Mutational analysis of a nanobody modelled against a Pseudomonas DUF6869 protein

The target was a DUF6869 domain-containing protein from Pseudomonas, with the sequence: MDREEIQEIAENWVRCQNEYEASGSLSAGAYELDELIHKDPHKALKVILETLSIIPKRPESNLVQALAAGPLEILLVYKGSEVVKEIEHEALQNADLRLLLGGVWQSSIQAEVWSSILKFRSESW

The starting nanobody, numbered sequentially along its chain, was: QVQLQESGGGLVQPGGSLRLSCAASGRTSNIYAVSWFRQAPGKEREFVAVAYGNGRPTFYADSVQGRFTVSRDDAKNTVYLQMNSLKPEDTAVYYCAIRRLDDIPSGIDYWGQGTQVTVSS

Predicted complex (target, then binder):
Amino acid sequence: MDREEIQEIAENWVRCQNEYEASGSLSAGAYELDELIHKDPHKALKVILETLSIIPKRPESNLVQALAAGPLEILLVYKGSEVVKEIEHEALQNADLRLLLGGVWQSSIQAEVWSSILKFRSESW
Amino acid sequence: QVQLQESGGGLVQPGGSLRLSCAASGRTSNIYAVSWFRQAPGKEREFVAVAYGNGRPTFYADSVQGRFTVSRDDAKNTVYLQMNSLKPEDTAVYYCAIRRLDDIPSGIDYWGQGTQVTVSS
């Protein structure tokens, strides 16, 4: 049940990003992941990881750039301390996540969280 | 491409109220989210509140839930933070930030210069 929900939210996010790029219009489903970040940040991280698994894994990909600079950065800004240990654990086993972290700016990410991110990410891009 | 200016800060007694405004100019179309952050002396900047598009839920840090309300007036390109039941712990410089959807990568936040709120007897 949670796995199907995670997959559906991830697929909806990708669809909404592609529709926005094509038409300039953002559908209501586009907010679902950002709202989930506030409600259940651990599930939101799982959605981000699922999304990463189904998109092209290159820094020049618009979807990779949007995922890094949008949901992942926002998750770290708003809920970073709650999820940083889970991110560290995943990054040890997931090179794609280490690549994705390269697109995150510090922004208002708390310093202790940011120090952890810097240890695990690939090159910044 | 977006410039933000906060206003409405000042000195207020505990229990009082203030309303902050954030005026946006420049490329203000397709604003996805508007947020308020604050930074108290000696502390890191922290999240306060966020408003997404029209009709979407707003979200707040636990420390301000029930006391602060964020709202948007998209016709005026202005965002408000209504702060009620203010406490000395709310003393900080308050910043607004916005995120536009036009760019991929999105998520570069545009920031204001901040407005000081001081809650003191």

All structures and effects on binding described here were computed, and none was measured.

Predicted binding remained comparable with arginine in place of both Pro105 and Gly107 in the binder's CDR3. The original residues had only grazed the target. Arg105 formed a salt bridge with target Glu21 and lay against Asn62, Gln65 and Ala66, while Arg107 reached target Ala69 and Trp105 and hydrogen-bonded to the Gly103 backbone. The loss of a framework hydrogen bond to target Gln110 may have offset these gains, and the starting sequence remained the working design.

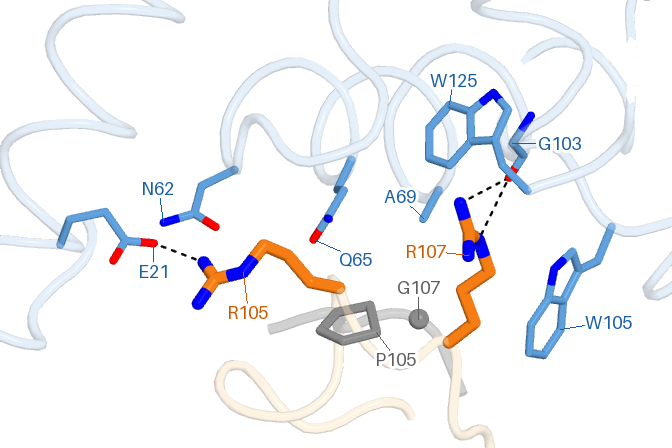
Arginine in place of Pro105 and Gly107 near target Glu21, Gln65 and Trp105, with old side chains gray, new ones orange and target residues blue. In every panel, a dashed line is a polar contact in that particular model; the discussion ignores those that don't recur across predictions.

Per the model, arginine in place of Tyr52 with tryptophan in place of Arg56 probably impaired recognition severely. In CDR2, Tyr52 had rested against target Tyr31, Asp34 and His38, hydrogen-bonding to the histidine, and Arg56 had paired with target Glu35. No reliable complex emerged, perhaps because a fitted ring and a complementary charge were removed together.

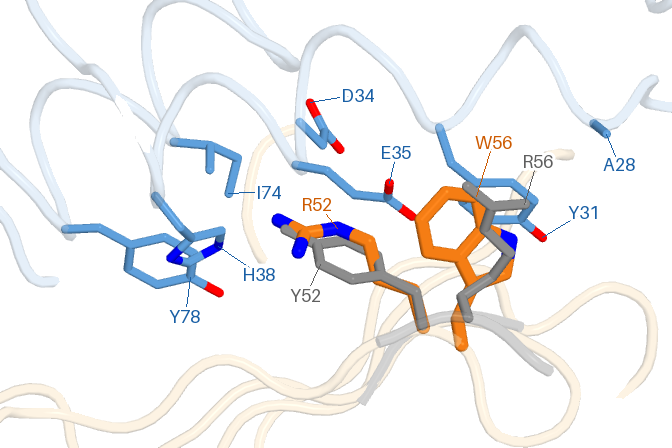
Arginine in place of Tyr52 and tryptophan in place of Arg56, overlaid on the earlier pose near target Tyr31, Glu35 and His38.

Phenylalanine in place of Tyr32, with arginine in place of Pro105, seemed to help predicted binding. In CDR1, Phe32 kept the packing against target Leu26, Tyr31 and Asp34 but gave up the hydroxyl and the hydrogen bonds to Ala30 and Asp34. Binder Tyr52 gained a bond to Asp34, suggesting that the carboxylate had simply changed partners. Arg105 again paired with target Glu21 and also bonded to the Gln17 backbone. Neither mutation could be credited alone, and both entered the working design.

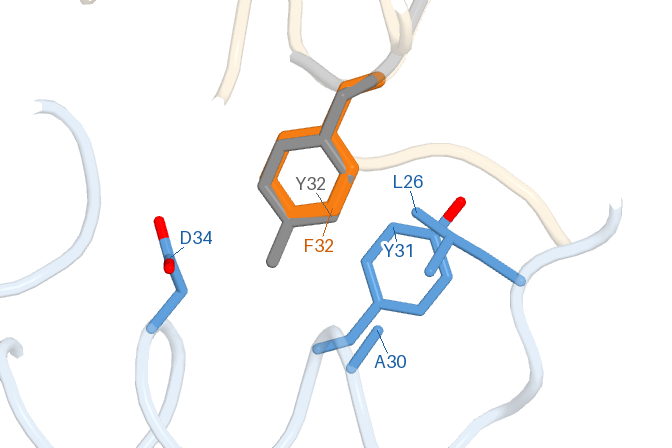
Phenylalanine in place of Tyr32, beside target Leu26, Ala30, Tyr31 and Asp34.

Modelled binding deteriorated sharply with leucine in place of Phe59 and asparagine in place of Asp102. The CDR2 phenylalanine had covered target Glu35, His38 and Lys39, and Asp102 in CDR3 had hydrogen-bonded to target Tyr20. Leucine lacks a flat face and asparagine is a weaker acceptor, but without a credible pose neither explanation could be checked.

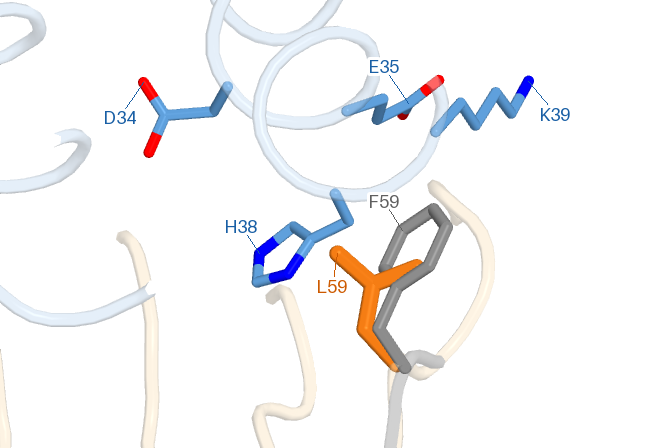
Leucine in place of Phe59, overlaid on the earlier pose near target Glu35, His38 and Lys39.

According to the model, asparagine in place of Ser106 with arginine in place of Gly107 probably enhanced recognition. Asn106, like the serine, made only glancing contact. Arg107 lay along target Ala69, Glu73 and Trp105, bonded to the Gly103 backbone and formed a salt bridge with Glu73, which it had lacked in the first variant. Its long, positively charged side chain was the likelier source of the gain, although its effect was not isolated. Both mutations were carried forward.

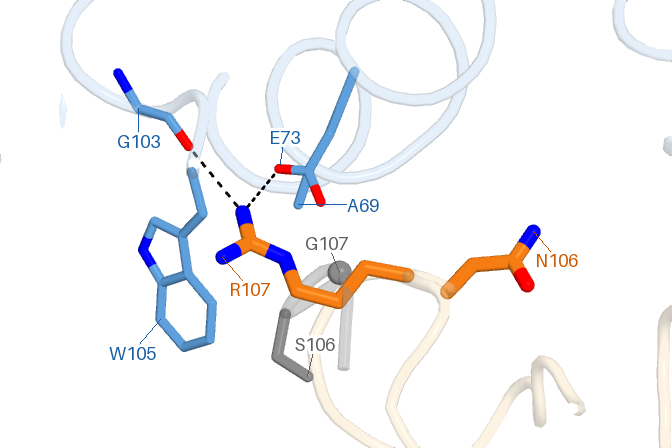
Asparagine in place of Ser106 and arginine in place of Gly107, near target Ala69, Glu73, Gly103 and Trp105.

Tryptophan in place of Tyr52, with valine in place of Ile108, appeared to hurt badly in the prediction. The larger ring extended to target Glu35 but made neither of the tyrosine's hydrogen bonds to Asp34 and His38. In CDR3, the shorter Val108 no longer reached target Ile74. Framework contacts also rearranged, and binder Ser35 lost its bond to target Tyr78.

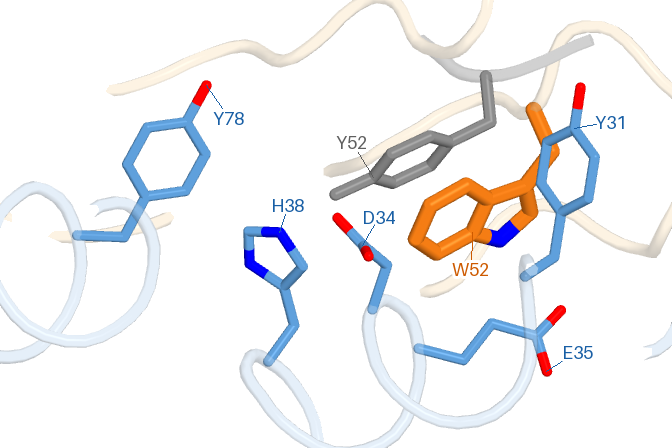
Tryptophan in place of Tyr52, among target Tyr31, Asp34, Glu35 and His38.

Predicted binding fell steeply with arginine in place of Phe32 and isoleucine in place of Phe59, and no dependable pose was found. The two rings had covered target Ala30, Tyr31 and Asp34, and target Glu35, His38 and Lys39, respectively. Flexible or branched side chains may have been poor substitutes for these flat surfaces, even with an acidic residue near the arginine.

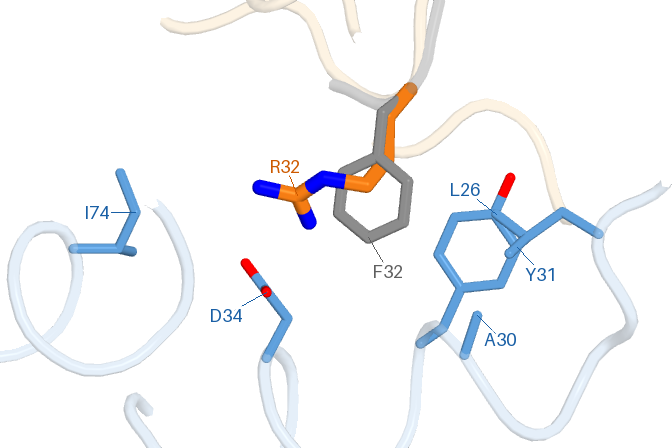
Arginine in place of Phe32, overlaid on the earlier pose near target Ala30, Tyr31 and Asp34.

In the model, tyrosine in place of Phe32 with phenylalanine in place of Arg107 probably impaired recognition greatly. Tyr32 reclaimed its hydrogen bond to target Asp34, while binder Tyr52 and Arg99 lost their polar links to that residue. Phe107 touched target Ala69 and Gly70 but could not pair with Glu73. Binder Arg99 took over that salt bridge, and binder Asp109 came close to the same glutamate, a presumably repulsive arrangement.

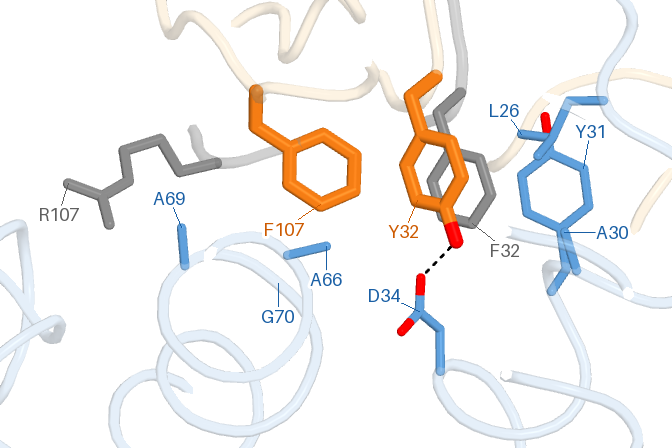
Tyrosine in place of Phe32 and phenylalanine in place of Arg107, with target Tyr31, Asp34, Ala69 and Gly70.

Alanine in place of Val50, with proline in place of Leu101, seemed very damaging to modelled binding. Val50 in CDR2 had touched target His38, and Leu101 in CDR3 had lain against target Tyr20 and Leu26. No convincing complex formed. Both mutations reduced nonpolar surface, and proline may also have distorted the loop.

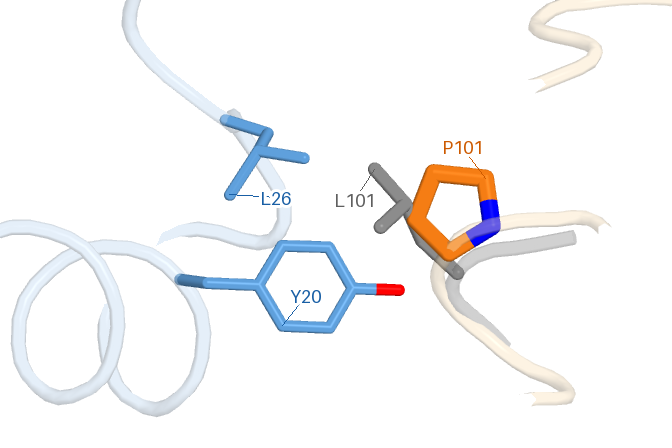
Proline in place of Leu101, with target Tyr20 and Leu26.

Computed binding deteriorated markedly with glutamine in place of Phe32 and tyrosine in place of Arg105. Glutamine removed the ring beside target Tyr31, and tyrosine put a rigid group where arginine had stretched across target Gln65, Ala66 and Ala69. Either could have spoiled the fit, but the pose was too uncertain to tell.

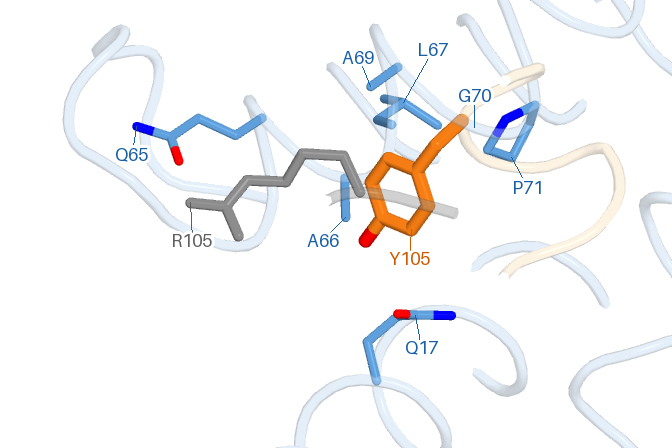
Tyrosine in place of Arg105, overlaid on the earlier pose near target Gln65, Ala66 and Ala69.

Per the model, proline in place of Arg105 with phenylalanine in place of Arg107 probably weakened recognition substantially. Pro105 kept contact with target Gln65 but not Ala66 or Ala69. Phe107 covered those alanines and Gly70, yet abandoned target Glu73, Gly103 and Trp105. Nonpolar packing apparently did not make up for the arginines' reach and polar bonds.

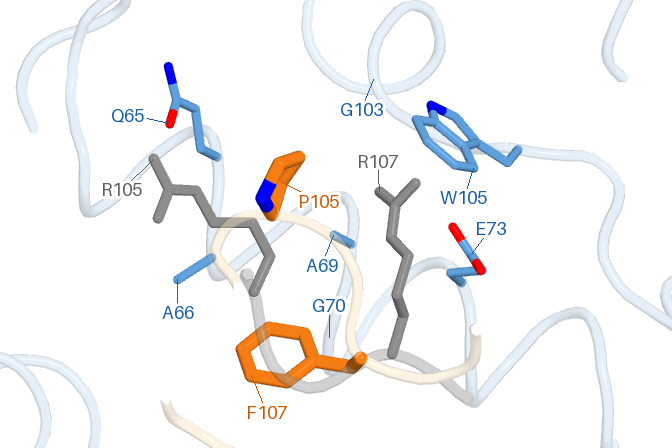
Proline in place of Arg105 and phenylalanine in place of Arg107, near target Gln65, Ala69, Glu73 and Trp105.

Phenylalanine in place of Tyr52, with valine in place of Arg105, appeared to hurt predicted binding severely and yielded no trustworthy pose. Phe52 retained the ring but lacked the hydroxyl for bonding to target Asp34 and His38. This hinted that the hydroxyl mattered, although shortening residue 105 beside target Gln65 and Ala66 could also have been responsible.

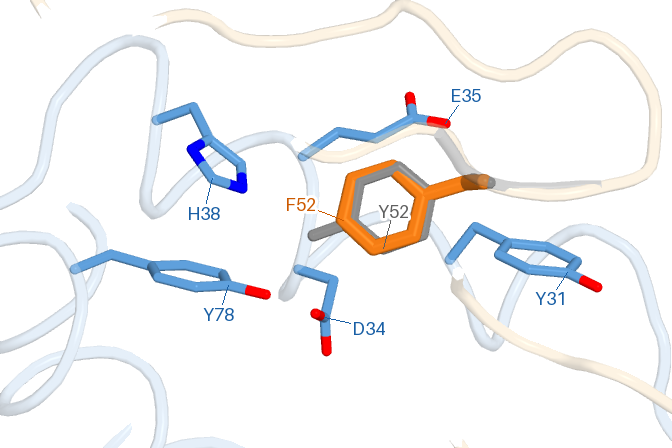
Phenylalanine in place of Tyr52, overlaid on the earlier pose near target Tyr31, Asp34 and His38.

Modelled binding was much poorer with isoleucine in place of Tyr52 and tyrosine in place of Arg107. Ile52 still touched target Tyr31 and Asp34, but left His38 and made no hydrogen bonds. Tyr107 retained only target Ala69. Binder Arg105 took up the contacts with target Gly103 and Trp105, but the salt bridge to Glu73 was not replaced.

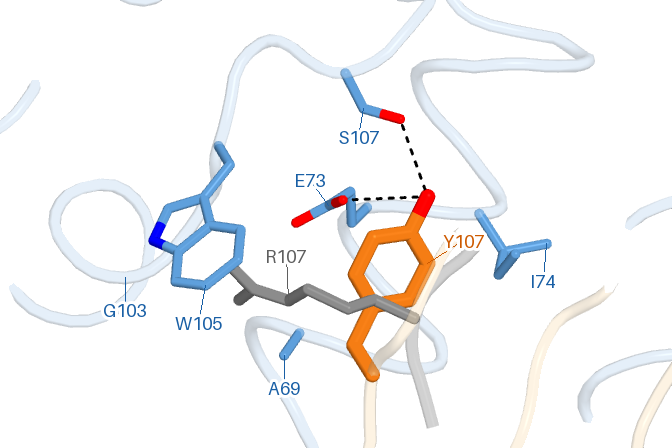
Tyrosine in place of Arg107, near target Ala69, Glu73, Gly103 and Trp105.

The model indicated that asparagine in place of Arg56 with leucine in place of Arg107 probably impaired recognition strongly. Asn56 made no lasting contact where arginine had met target Tyr31 and Glu35, and Leu107 merely brushed target Ala69 and Glu73. Binder Tyr52 also lost its bond to target Asp34. Removing salt bridges to both glutamates plausibly explained the decline.

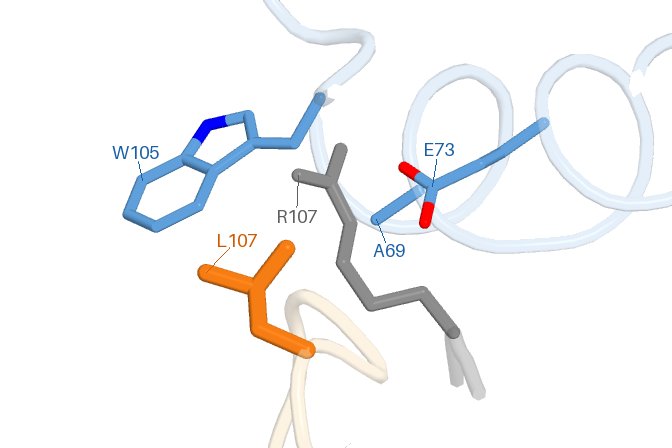
Leucine in place of Arg107 near target Ala69, Glu73 and Trp105, with the old binder overlaid on the new pose.

Glutamine in place of Pro57, with valine in place of Ile108, seemed to do considerable harm to computed binding. Neither new residue held its predecessor's contact, with target Glu35 and Ile74 respectively. The binder shifted, and its Tyr52 lost the bond to target Asp34. Proline's rigidity may have helped to position CDR2.

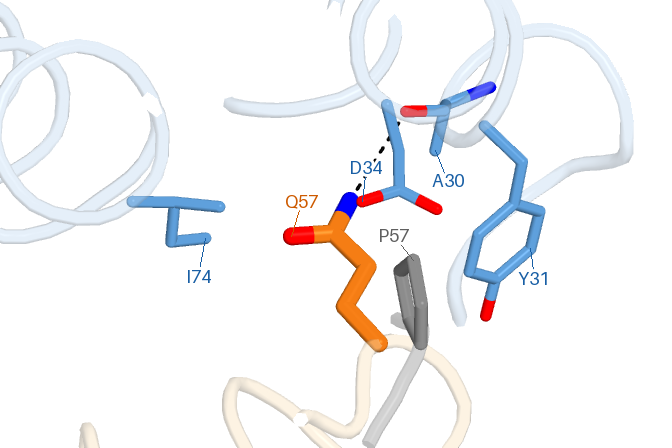
Glutamine in place of Pro57, with target Tyr31, Asp34 and Ile74 and the old binder overlaid on the new pose.

Predicted binding deteriorated greatly with valine in place of Gly53 and threonine in place of Arg107, leaving no well-defined complex. Gly53 in CDR2 had only skimmed target Tyr31, so its contacts explained little, though valine might have strained the loop. Threonine was uncharged and presumably too short to span target Glu73 and Trp105.

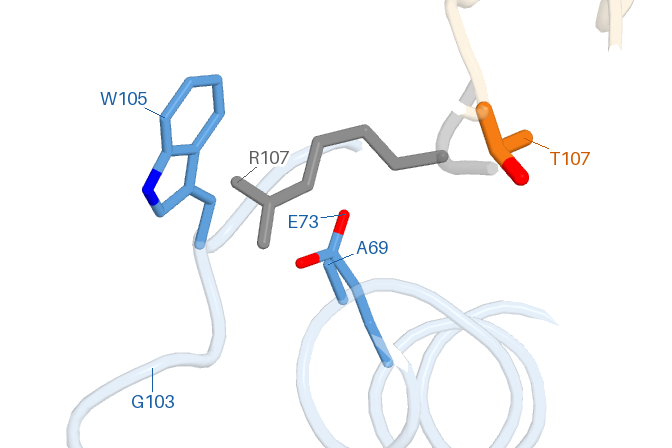
Threonine in place of Arg107, overlaid on the earlier pose near target Glu73, Gly103 and Trp105.

Per the model, proline in place of Val50 with leucine in place of Phe59 probably impaired recognition severely. Both original residues had lain against target His38, and no reliable pose survived their replacement. Proline may have disrupted the binder's strand, while leucine again removed the ring over target Glu35 and Lys39.

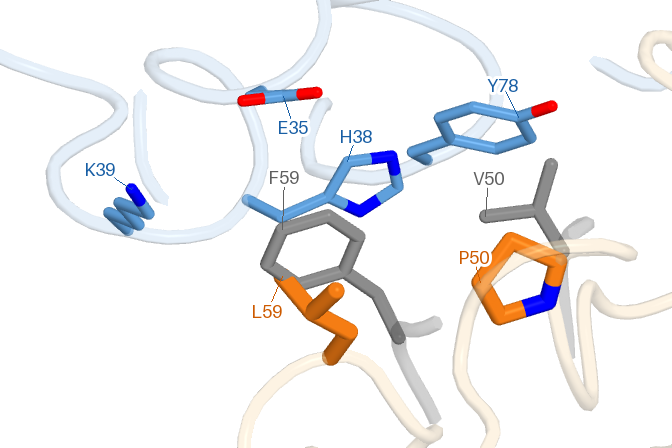
Proline in place of Val50 and leucine in place of Phe59, overlaid on the earlier pose near target Glu35, His38 and Lys39.

The best design overall carried phenylalanine in place of Tyr32, asparagine in place of Ser106 and arginine in place of both Pro105 and Gly107. It was predicted to bind better than the starting nanobody, with a confidently modelled interface.

Its sequence was: QVQLQESGGGLVQPGGSLRLSCAASGRTSNIFAVSWFRQAPGKEREFVAVAYGNGRPTFYADSVQGRFTVSRDDAKNTVYLQMNSLKPEDTAVYYCAIRRLDDIRNRIDYWGQGTQVTVSS

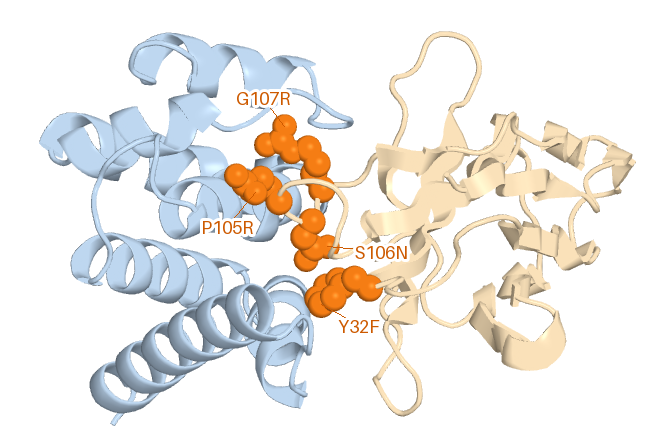
The final complex, with the target pale blue, the binder pale orange and side chains that differ from the start as orange spheres.

Because mutations were always paired, preferences at single positions remained inferences. Along the target helix bearing Tyr31, Asp34, Glu35 and His38, the predictions favored aromatic binder residues: phenylalanine at 32 and 59, and tyrosine at 52, whose hydroxyl could bond to Asp34 and His38. They favored arginine opposite the acidic residues, with binder Arg56, Arg99 and Arg107 meeting target Glu35, Asp34 and Glu73, respectively. Binder Arg105 ultimately contributed packing against target Gln65, Ala66 and Ala69 rather than a salt bridge.

Around these residues, the predictions favored retaining binder Val50 against target His38, Pro57 against Glu35, Leu101 and Asp102 beside Tyr20, and Ile108 against Ile74. Binder Ser35, Phe37, Glu44, Arg45 and Phe47 also met the target, around Val77, Tyr78 and Gln110, but were never varied. The changes to avoid, on the modelled evidence, were removing the aromatic rings or the hydroxyl at 52, neutralizing the arginines, shortening the nonpolar side chains and introducing proline at 50 or 101.